The surface covered by the binder is a patch of helix, strand and loop on a DUF2442 domain-containing protein from Bacillota, where nonpolar side chains lie among arginines and acidic residues. The binder is a nanobody (VHH). All structures and changes in binding described here are predicted by computation, not measured.

Target sequence, possibly one domain of the protein: MVQIKEVIPQEDYLLEVILNNGSSISLNMKSRLNTVRFRMLADQEFFRKVTSDGRFVSWGDEVEISVSEVFQLAQK

Starting nanobody: QWQLVESGGGLVQAGGSLRLSCTASGFTLSSNAMAWYRQTAGNEREWVAFINKSGSTTYAKSVKGRFTISRDNAKNTVYLQMNSLKPEDTAVYYCATDLPGRSFDSDTTYWGQGTPVTVSS

Backbone model:
């Protein structure tokens, strides 16, 4: 099963997601910031506090993206 | 037909309290993140409070400690309890959610029509 090795917040609401198979995915979260689910990420200080447990990308208890959703977001 | 209807706004003296309600019809709130926003004339809507589908909550710094968001899934309703109100809290208050099933589309946010709150000094 593919897992997240590391998440790196970058400028302009880009998020680099490094997978345990050596691949990386660049997510552009900027276009999602006007949804209720992701609006809180518009605060850059909060956006930069991203973490992962291998199965999810998380910002505190409030915002969470699964590995499956990372792939879905990347295809847009 | 999907609707969000806010209620509970009105005129209140500074230091007072109001409880706003946001009731959904046509869809189920328990599967969705919900938020309250507010808007004053000439300004963009300002985020106020957020509750995710697991019940975790977060607040804007300007309201933390004074406002509480909560959800009653049996009534398909989200509340905003507003205490220790200040004239700066005067605004039209809106509830919002993303459309069921897809939050990745930037056009999918549902808004209520708003409930006005006026706090007099």
């Amino acid at each position: 099963m593919v897992q997240i090795k590391e998440v790196i917040p970058q400028e302009d609401y880009l998020l680099e997601v490094i997978l345990n198979n050596g691949s990386s995915i660049s997510l552009n979260m900027k276009s999602r910031l006007n949804t209720v689910r992701f609006r809180m990420l518009a605060d850059q200080e909060f956006f930069r506090k991203v973490t992962s447990d291998g199965r999810f990308v998380s910002w505190g208890d409030e915002v969470e993206i699964s590995v499956s959703e990372v792939f879905q977001l990347a295809q847009k | 037909q999907w609707q969000l209807v806010e209620s509970g706004g009105g005129l209140v003296q500074a230091g007072g309290s109001l409880r706003l309600s946001c009731t959904a019809s046509g869809f189920t709130l328990s599967s969705n993140a919900m938020a309250w926003y507010r808007q004053t004339a000439g300004n963009e809507r300002e985020w106020v409070a957020f509750i995710n589908k697991s019940g975790s909550t977060t607040y804007a710094k300007s309201v933390k400690g004074r406002f509480t968001i909560s959800r009653d899934n049996a009534k398909n309703t989200v509340y905003l309890q507003m205490n220790s109100l200040k004239p700066e809290d005067t605004a039209v208050y809106y509830c919002a959610t993303d459309l069921p099933g897809r939050s990745f589309d930037s056009d999918t946010t549902y808004w209520g029509q708003g409930t006005p709150v006026t706090v007099s000094s």

Numbering is sequential along each chain and follows no antibody scheme. Substitutions are always in the binder, and each candidate is built from and compared with the incumbent, the best design so far.

Candidate 1 carries K53R and S54R in CDR2. The starting design has no reliable placement, so the old contacts are unknown. As for this pair, the binder ends up with far better predicted binding, and both are kept. R53 forms a salt bridge with target E69, despite lying near target R37, and R54 forms one with target E64. Pairing with these acids plausibly anchors the loop, although neither arginine can be credited alone.

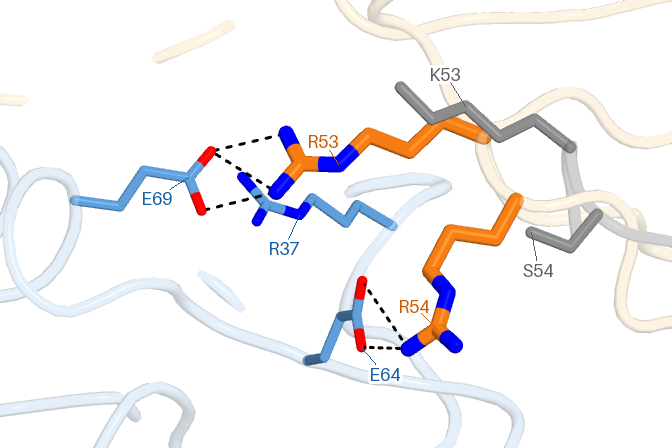
K53R and S54R, with old side chains in gray, new ones in orange and target R37, E64 and E69 in blue. Each close-up shows one of several predicted models, with close polar atoms joined by dashes; the text follows the consensus of the predictions, so the two can differ.

Candidate 2 carries D98Q and T109V in CDR3. D98 rests against target T35 and V36 and hydrogen-bonds to the backbone of V36 and R37, while T109 grazes target N34, T35 and V36. Once these substitutions are made, the predicted interaction is severely undermined, and the incumbent stands. No dependable binding mode remains. Glutamine, longer and uncharged, may fit the backbone site poorly, but its effect is not isolated.

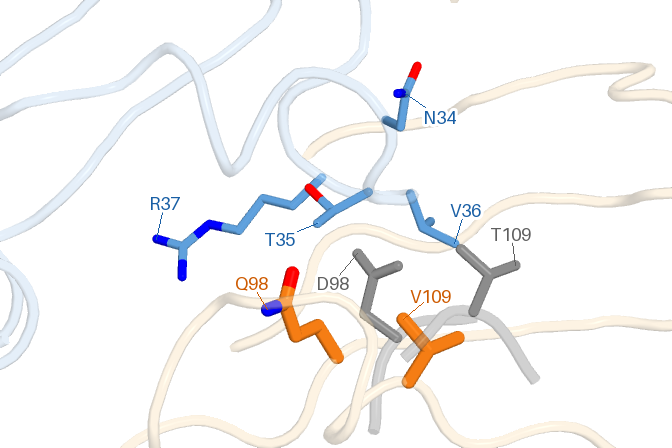
D98Q and T109V beside target N34, T35, V36 and R37.

Candidate 3 combines M34R in CDR1 with F50L in CDR2. Binder M34 brushes target V36, and F50 lies against target V36, M40 and E62. Relative to the incumbent, it is predicted to bind worse and is dropped. R34 still only brushes V36, and L50 retains V36 alone, although binder F104 gains contact with target Q72. Leucine probably covers this patch less fully than a ring.

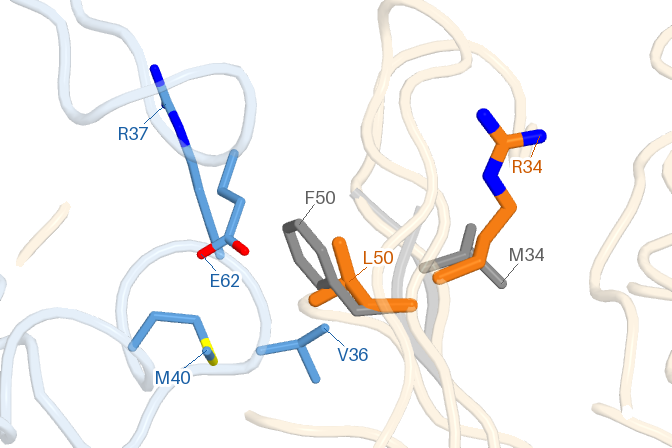
F50L and M34R with target V36, R37, M40 and E62.

Candidate 4 combines L29I in CDR1 with F50Y. L29 has no persistent target contact, whereas F50 covers target V36, M40 and E62. As for these substitutions, the binder ends up binding better in the model, and both are carried forward. I29 also lacks a lasting contact. Y50 lies against V36 and M40 and adds a hydrogen bond to the target E62 backbone, making its hydroxyl a plausible but unproven source of the gain.

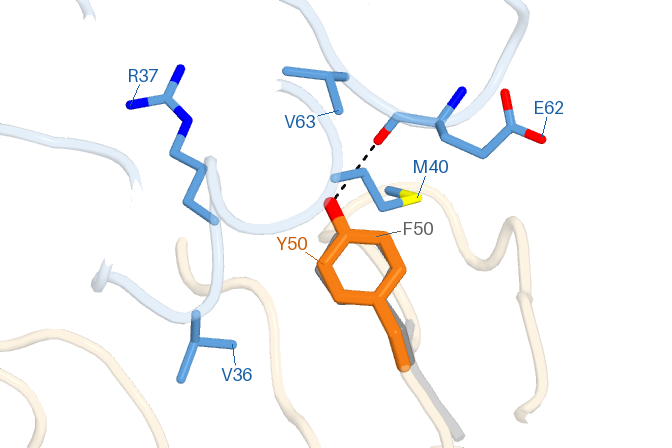
F50Y with target V36, R37, M40, E62 and V63.

Candidate 5 introduces R54Y and, in CDR3, D105K. R54 leans on target E64 and forms a salt bridge with it, and D105 sits against target K76. Once both are made, the modelled interaction is preserved at about the level of the incumbent, which stays. Y54 still rests on E64, while K105 scarcely reaches K76. Packing by a large side chain may stand in for the salt bridge, or the two changes may offset each other.

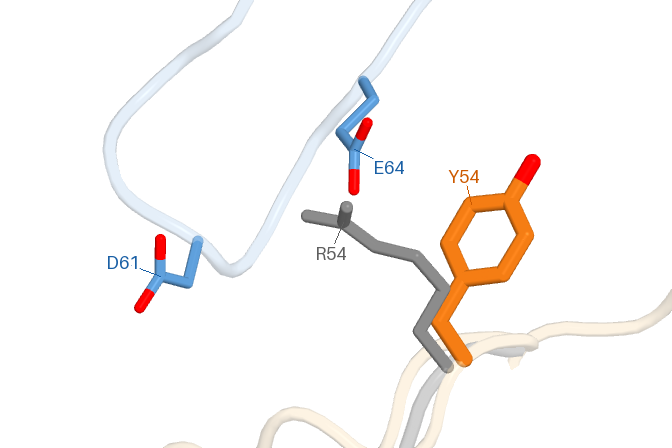
R54Y beside target D61 and E64.

Candidate 6 introduces T57K in CDR2 with F104G and T109V in CDR3. T57 has no lasting target contact, F104 skims target K76, and T109 skims target N34, T35 and V36. Relative to the incumbent, it is expected to bind better, and all three are adopted. V109 settles against T35 and V36, K57 and G104 make no regular contact, and binder D105 loses K76. Exchanging threonine's hydroxyl for a methyl may improve nonpolar packing, though the credit cannot be divided. The result also points to D98Q as the likelier liability in candidate 2.

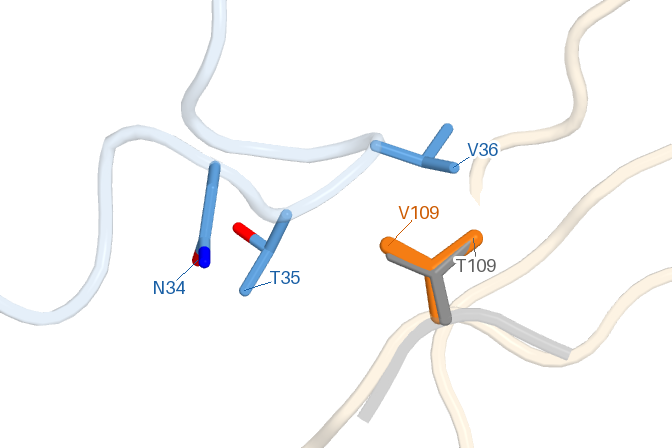
T109V beside target N34, T35 and V36.

Candidate 7 pairs R54N with T97W in CDR3. R54 makes its salt bridge to target E64, and T97 lightly touches target V36. As for this pair, the binder ends up with far worse predicted binding, and neither is kept. It can no longer be placed reliably. The lost charge pair, crowding by tryptophan, or both could be responsible.

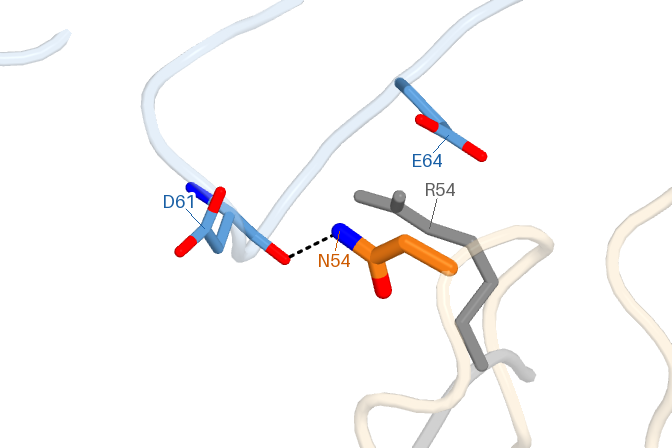
R54N beside target D61 and E64.

Candidate 8 carries Y50F, T58G in CDR2, and V109T. Y50 covers target V36, M40 and E62 and bonds to the E62 backbone, T58 grazes M40 and E62, and V109 lies against target T35 and V36. Once these are made, the computed interaction is greatly weakened, and the incumbent remains. No clear pose emerges. Two substitutions undo parts of earlier gains, and glycine may additionally loosen CDR2.

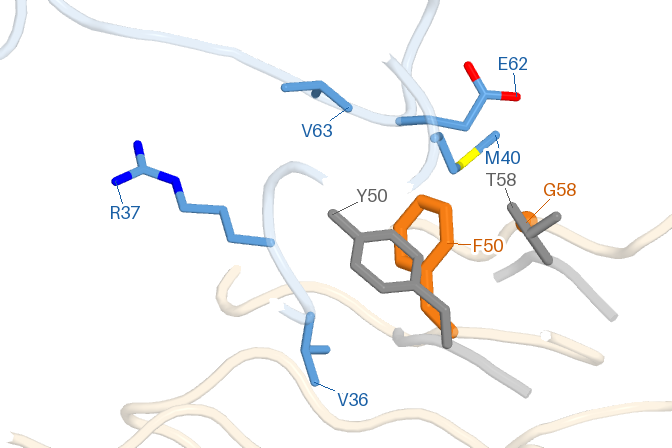
Y50F and T58G with target V36, M40 and E62.

Candidate 9 carries D98T and D107Q in CDR3. D98 bonds to the backbone of target V36 and R37, and D107 just reaches target T35. Relative to the incumbent, it is predicted to bind far worse and is discarded. Its position on the target is unresolved. Neutral, branched threonine probably cannot reproduce the hydrogen bonds of a carboxylate, though D107Q may contribute.

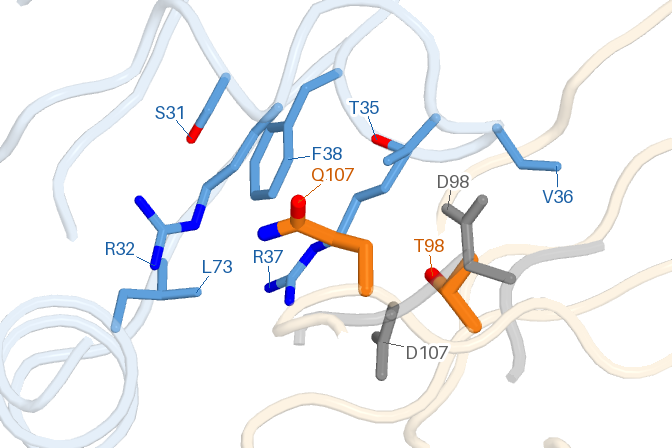
D98T and D107Q with target T35, V36, R37 and neighbouring residues.

Candidate 10 combines Y50F, S56G in CDR2, and V109T. Y50 bonds to the target E62 backbone, S56 rests on target D61 and bonds to its backbone, and V109 meets target T35 and V36. As for this set, the binder ends up binding worse in the model, and the incumbent holds. F50 keeps the ring's packing without the hydrogen bond, G56 hardly reaches D61, and T109 trades its packing for a bond to the target N34 backbone. Binder T58 packs more closely against E62. The new contacts apparently do not repay those lost.

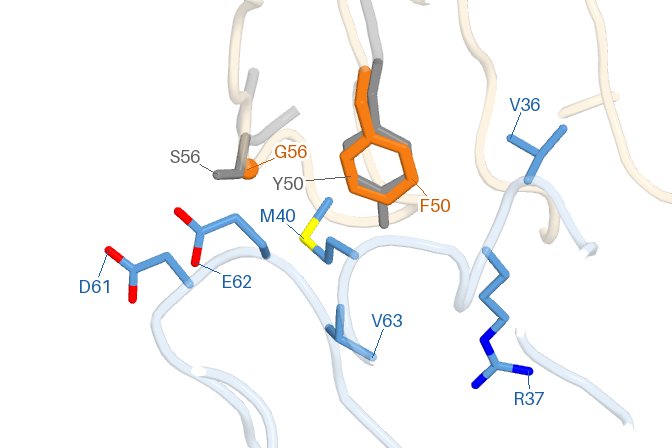
Y50F and S56G with target V36, M40, D61 and E62.

Candidate 11 combines N52E and R53K in CDR2 with V109A. N52 bonds to the backbone of target D61 and E62, R53 pairs with target E69, and V109 contacts target T35 and V36. Once all three are made, the predicted interaction is badly undermined, and none is retained. The complex has no trustworthy arrangement. Glutamate may be repelled by the acidic patch, while lysine and alanine may fall short of the former contacts.

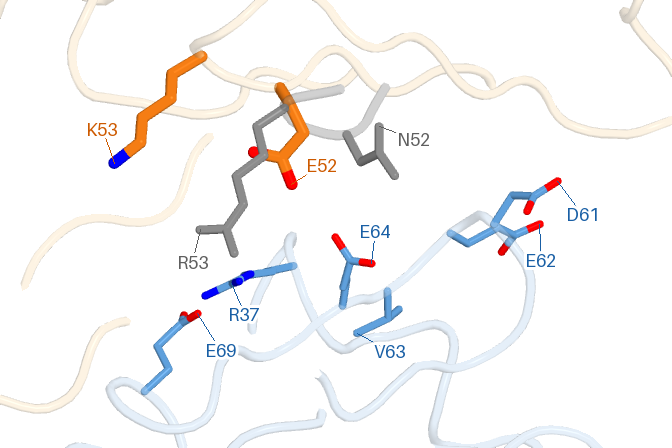
N52E and R53K with target R37, D61, E62, E64 and E69.

Candidate 12 introduces T58S and D98F. T58 brushes target M40 and E62, and D98 holds the backbone of target V36 and R37. Relative to the incumbent, it is expected to bind far worse and is set aside. New contacts cannot be assigned with confidence. A bulky ring unable to make aspartate's hydrogen bonds seems a likelier cause than the modest change to serine.

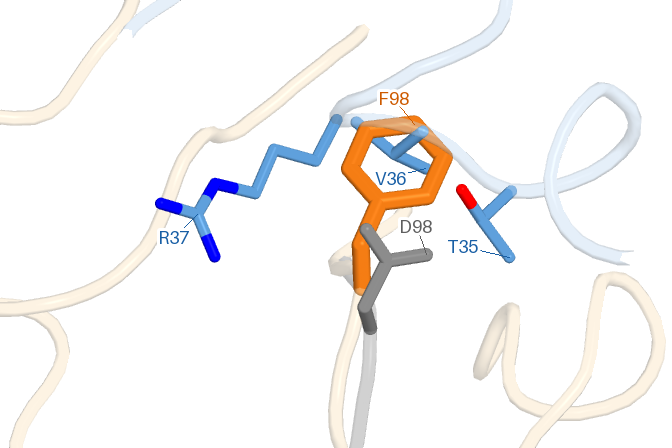
D98F, with the variant laid onto the earlier design's pose, beside target T35, V36 and R37.

Candidate 13 introduces S56N and D98L. Both old residues bond to the target backbone, S56 at D61 and D98 at V36 and R37. As for these substitutions, the binder ends up with much poorer computed binding, and the incumbent is unchanged. No convincing placement is found. Leucine resembles aspartate in shape but lacks its hydrogen-bond acceptors, and asparagine may be too large for serine's site.

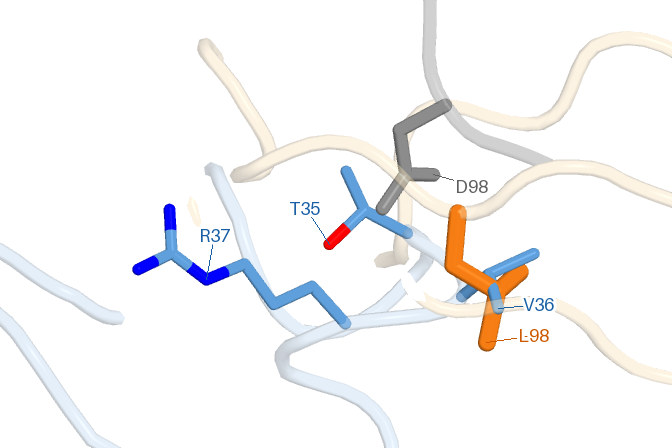
D98L, with the variant superposed on the earlier design's pose, beside target T35, V36 and R37.

Candidate 14 pairs R54A with T97N. R54 forms the salt bridge to target E64, and T97 has marginal contact with target V36. Once the pair is made, the modelled interaction is sharply weakened, and both are rejected. The binding mode becomes uncertain. Position 54 may need a side chain large enough to reach E64, as arginine and tyrosine do, but both smaller replacements come with a change at T97.

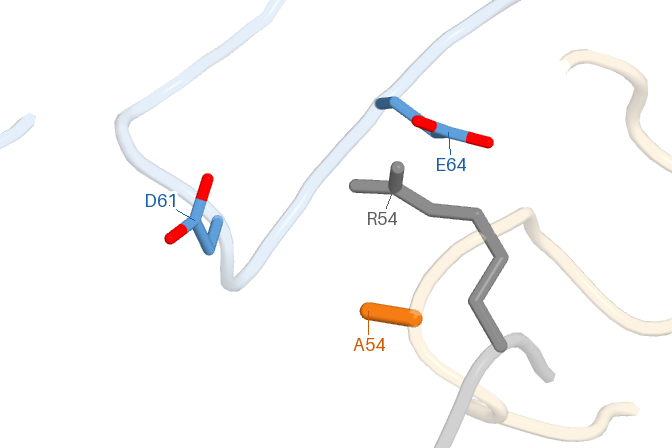
R54A beside target D61 and E64.

Candidate 15 pairs N52W with S56E. N52 bonds to the backbone of target D61 and E62, and S56 to that of D61. Relative to the incumbent, it is predicted to bind far worse and is not kept. The model yields no dependable complex. Added bulk and negative charge probably suit neither the close approach to the backbone nor its acidic surroundings.

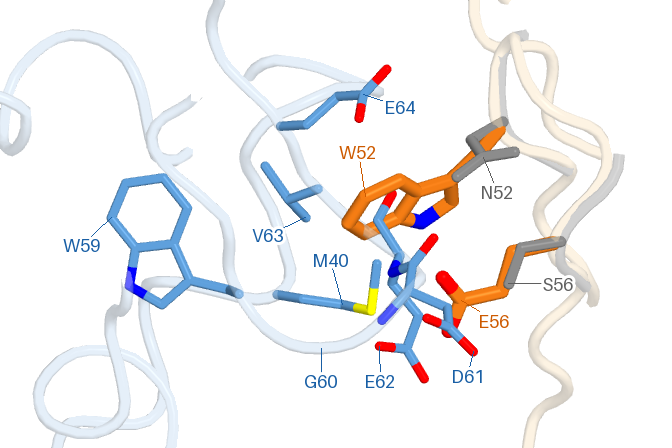
N52W and S56E, with the variant laid onto the earlier design's pose, near target M40 and W59 through E64.

Candidate 16 carries I29V and T58G. I29 makes no sustained target contact, and T58 grazes target M40 and E62. As for this pair, the binder ends up with far worse predicted binding, and the incumbent stays. Neither new residue contacts the target consistently, and the contacts do not explain so large a loss. T58G also occurs in candidate 8, which hints at an effect on CDR2 conformation.

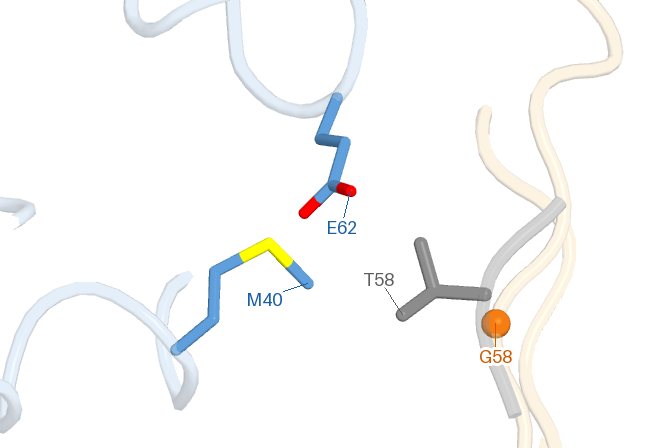
T58G beside target M40 and E62.

Candidate 17 carries T97I, D98M and V109W. T97 skims target V36, D98 and V109 lie against target T35 and V36, and D98 bonds to the backbone of V36 and R37. Once these are made, the computed interaction is severely undermined, and all are dropped. The binder shifts: I97 has no regular contact, M98 rests on R37, and W109 only brushes V36. Binder W47, Y50 and R54 gain contacts with target V36, R37 and D61, respectively, but Y50 loses target M40 and E62, including its hydrogen bond. Extra bulk without the aspartate anchor probably displaces the interface.

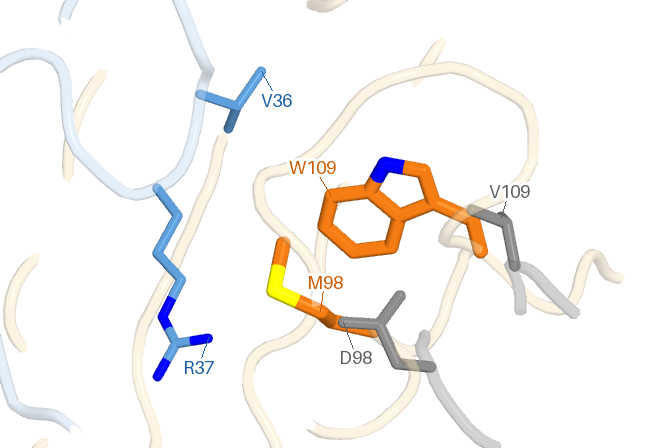
D98M and V109W, with the old binder laid onto the new pose, beside target V36 and R37.

Candidate 18 carries S56G and V109T. S56 bonds to the target D61 backbone, and V109 sits against target T35 and V36. Relative to the incumbent, it is expected to bind worse and is not adopted. G56 scarcely meets D61, and T109 again exchanges packing for a bond to the target N34 backbone. These changes therefore appear sufficient for a loss even without the Y50F of candidate 10.

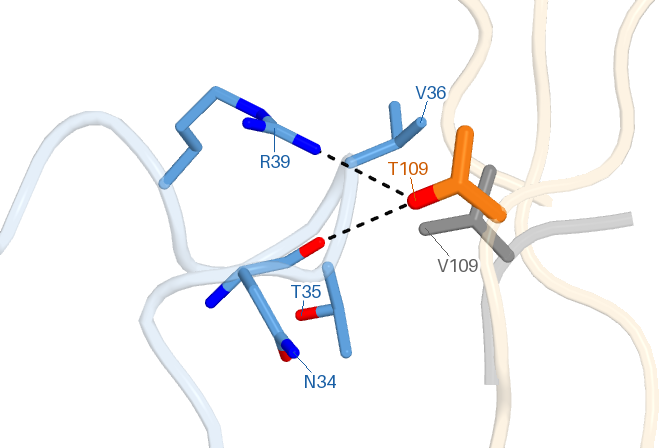
V109T beside target N34, T35, V36 and R39.

The best design overall is candidate 6, which carries L29I, F50Y, K53R, S54R, T57K, F104G and T109V. It is predicted to bind far better than the start, with moderate confidence in its modelled interface.

Final nanobody: QWQLVESGGGLVQAGGSLRLSCTASGFTISSNAMAWYRQTAGNEREWVAYINRRGSKTYAKSVKGRFTISRDNAKNTVYLQMNSLKPEDTAVYYCATDLPGRSGDSDTVYWGQGTPVTVSS

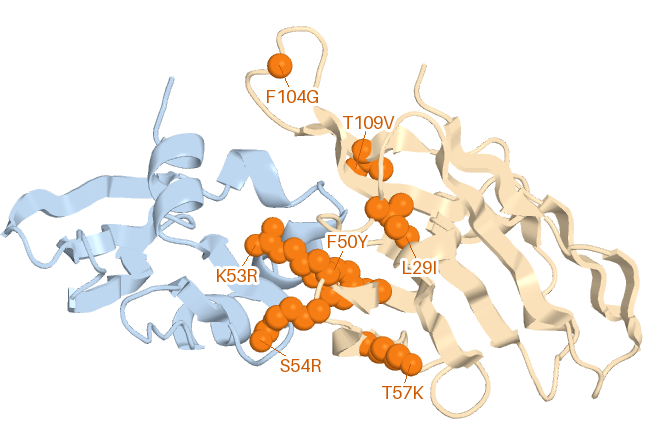
The whole final complex, with the target in pale blue, the binder in pale orange and side chains that differ from the start as orange spheres.

The predictions favor a binder that meets the target's acidic patch with CDR2. Arginines at binder positions 53 and 54 pair with target E69 and E64, although tyrosine at 54 appears tolerated. Small, neutral, polar residues at 52 and 56, here asparagine and serine, bond to the target backbone around D61 and E62. Tyrosine at 50 covers target V36 and M40 while bonding to the E62 backbone, and framework W47 rests against target R39. In CDR3, the predictions favor aspartate at 98 for the backbone of target V36 and R37, and a compact nonpolar valine at 109 against target T35 and V36.

The clearest change to avoid is replacing binder D98, since every candidate that does so has far worse predicted binding. The predictions also disfavor bulk or negative charge at 52 and 56, small side chains at 54, glycine at 56 or 58, leucine at 50 and replacement of T97. Each of these preferences is inferred from substitutions made in combination.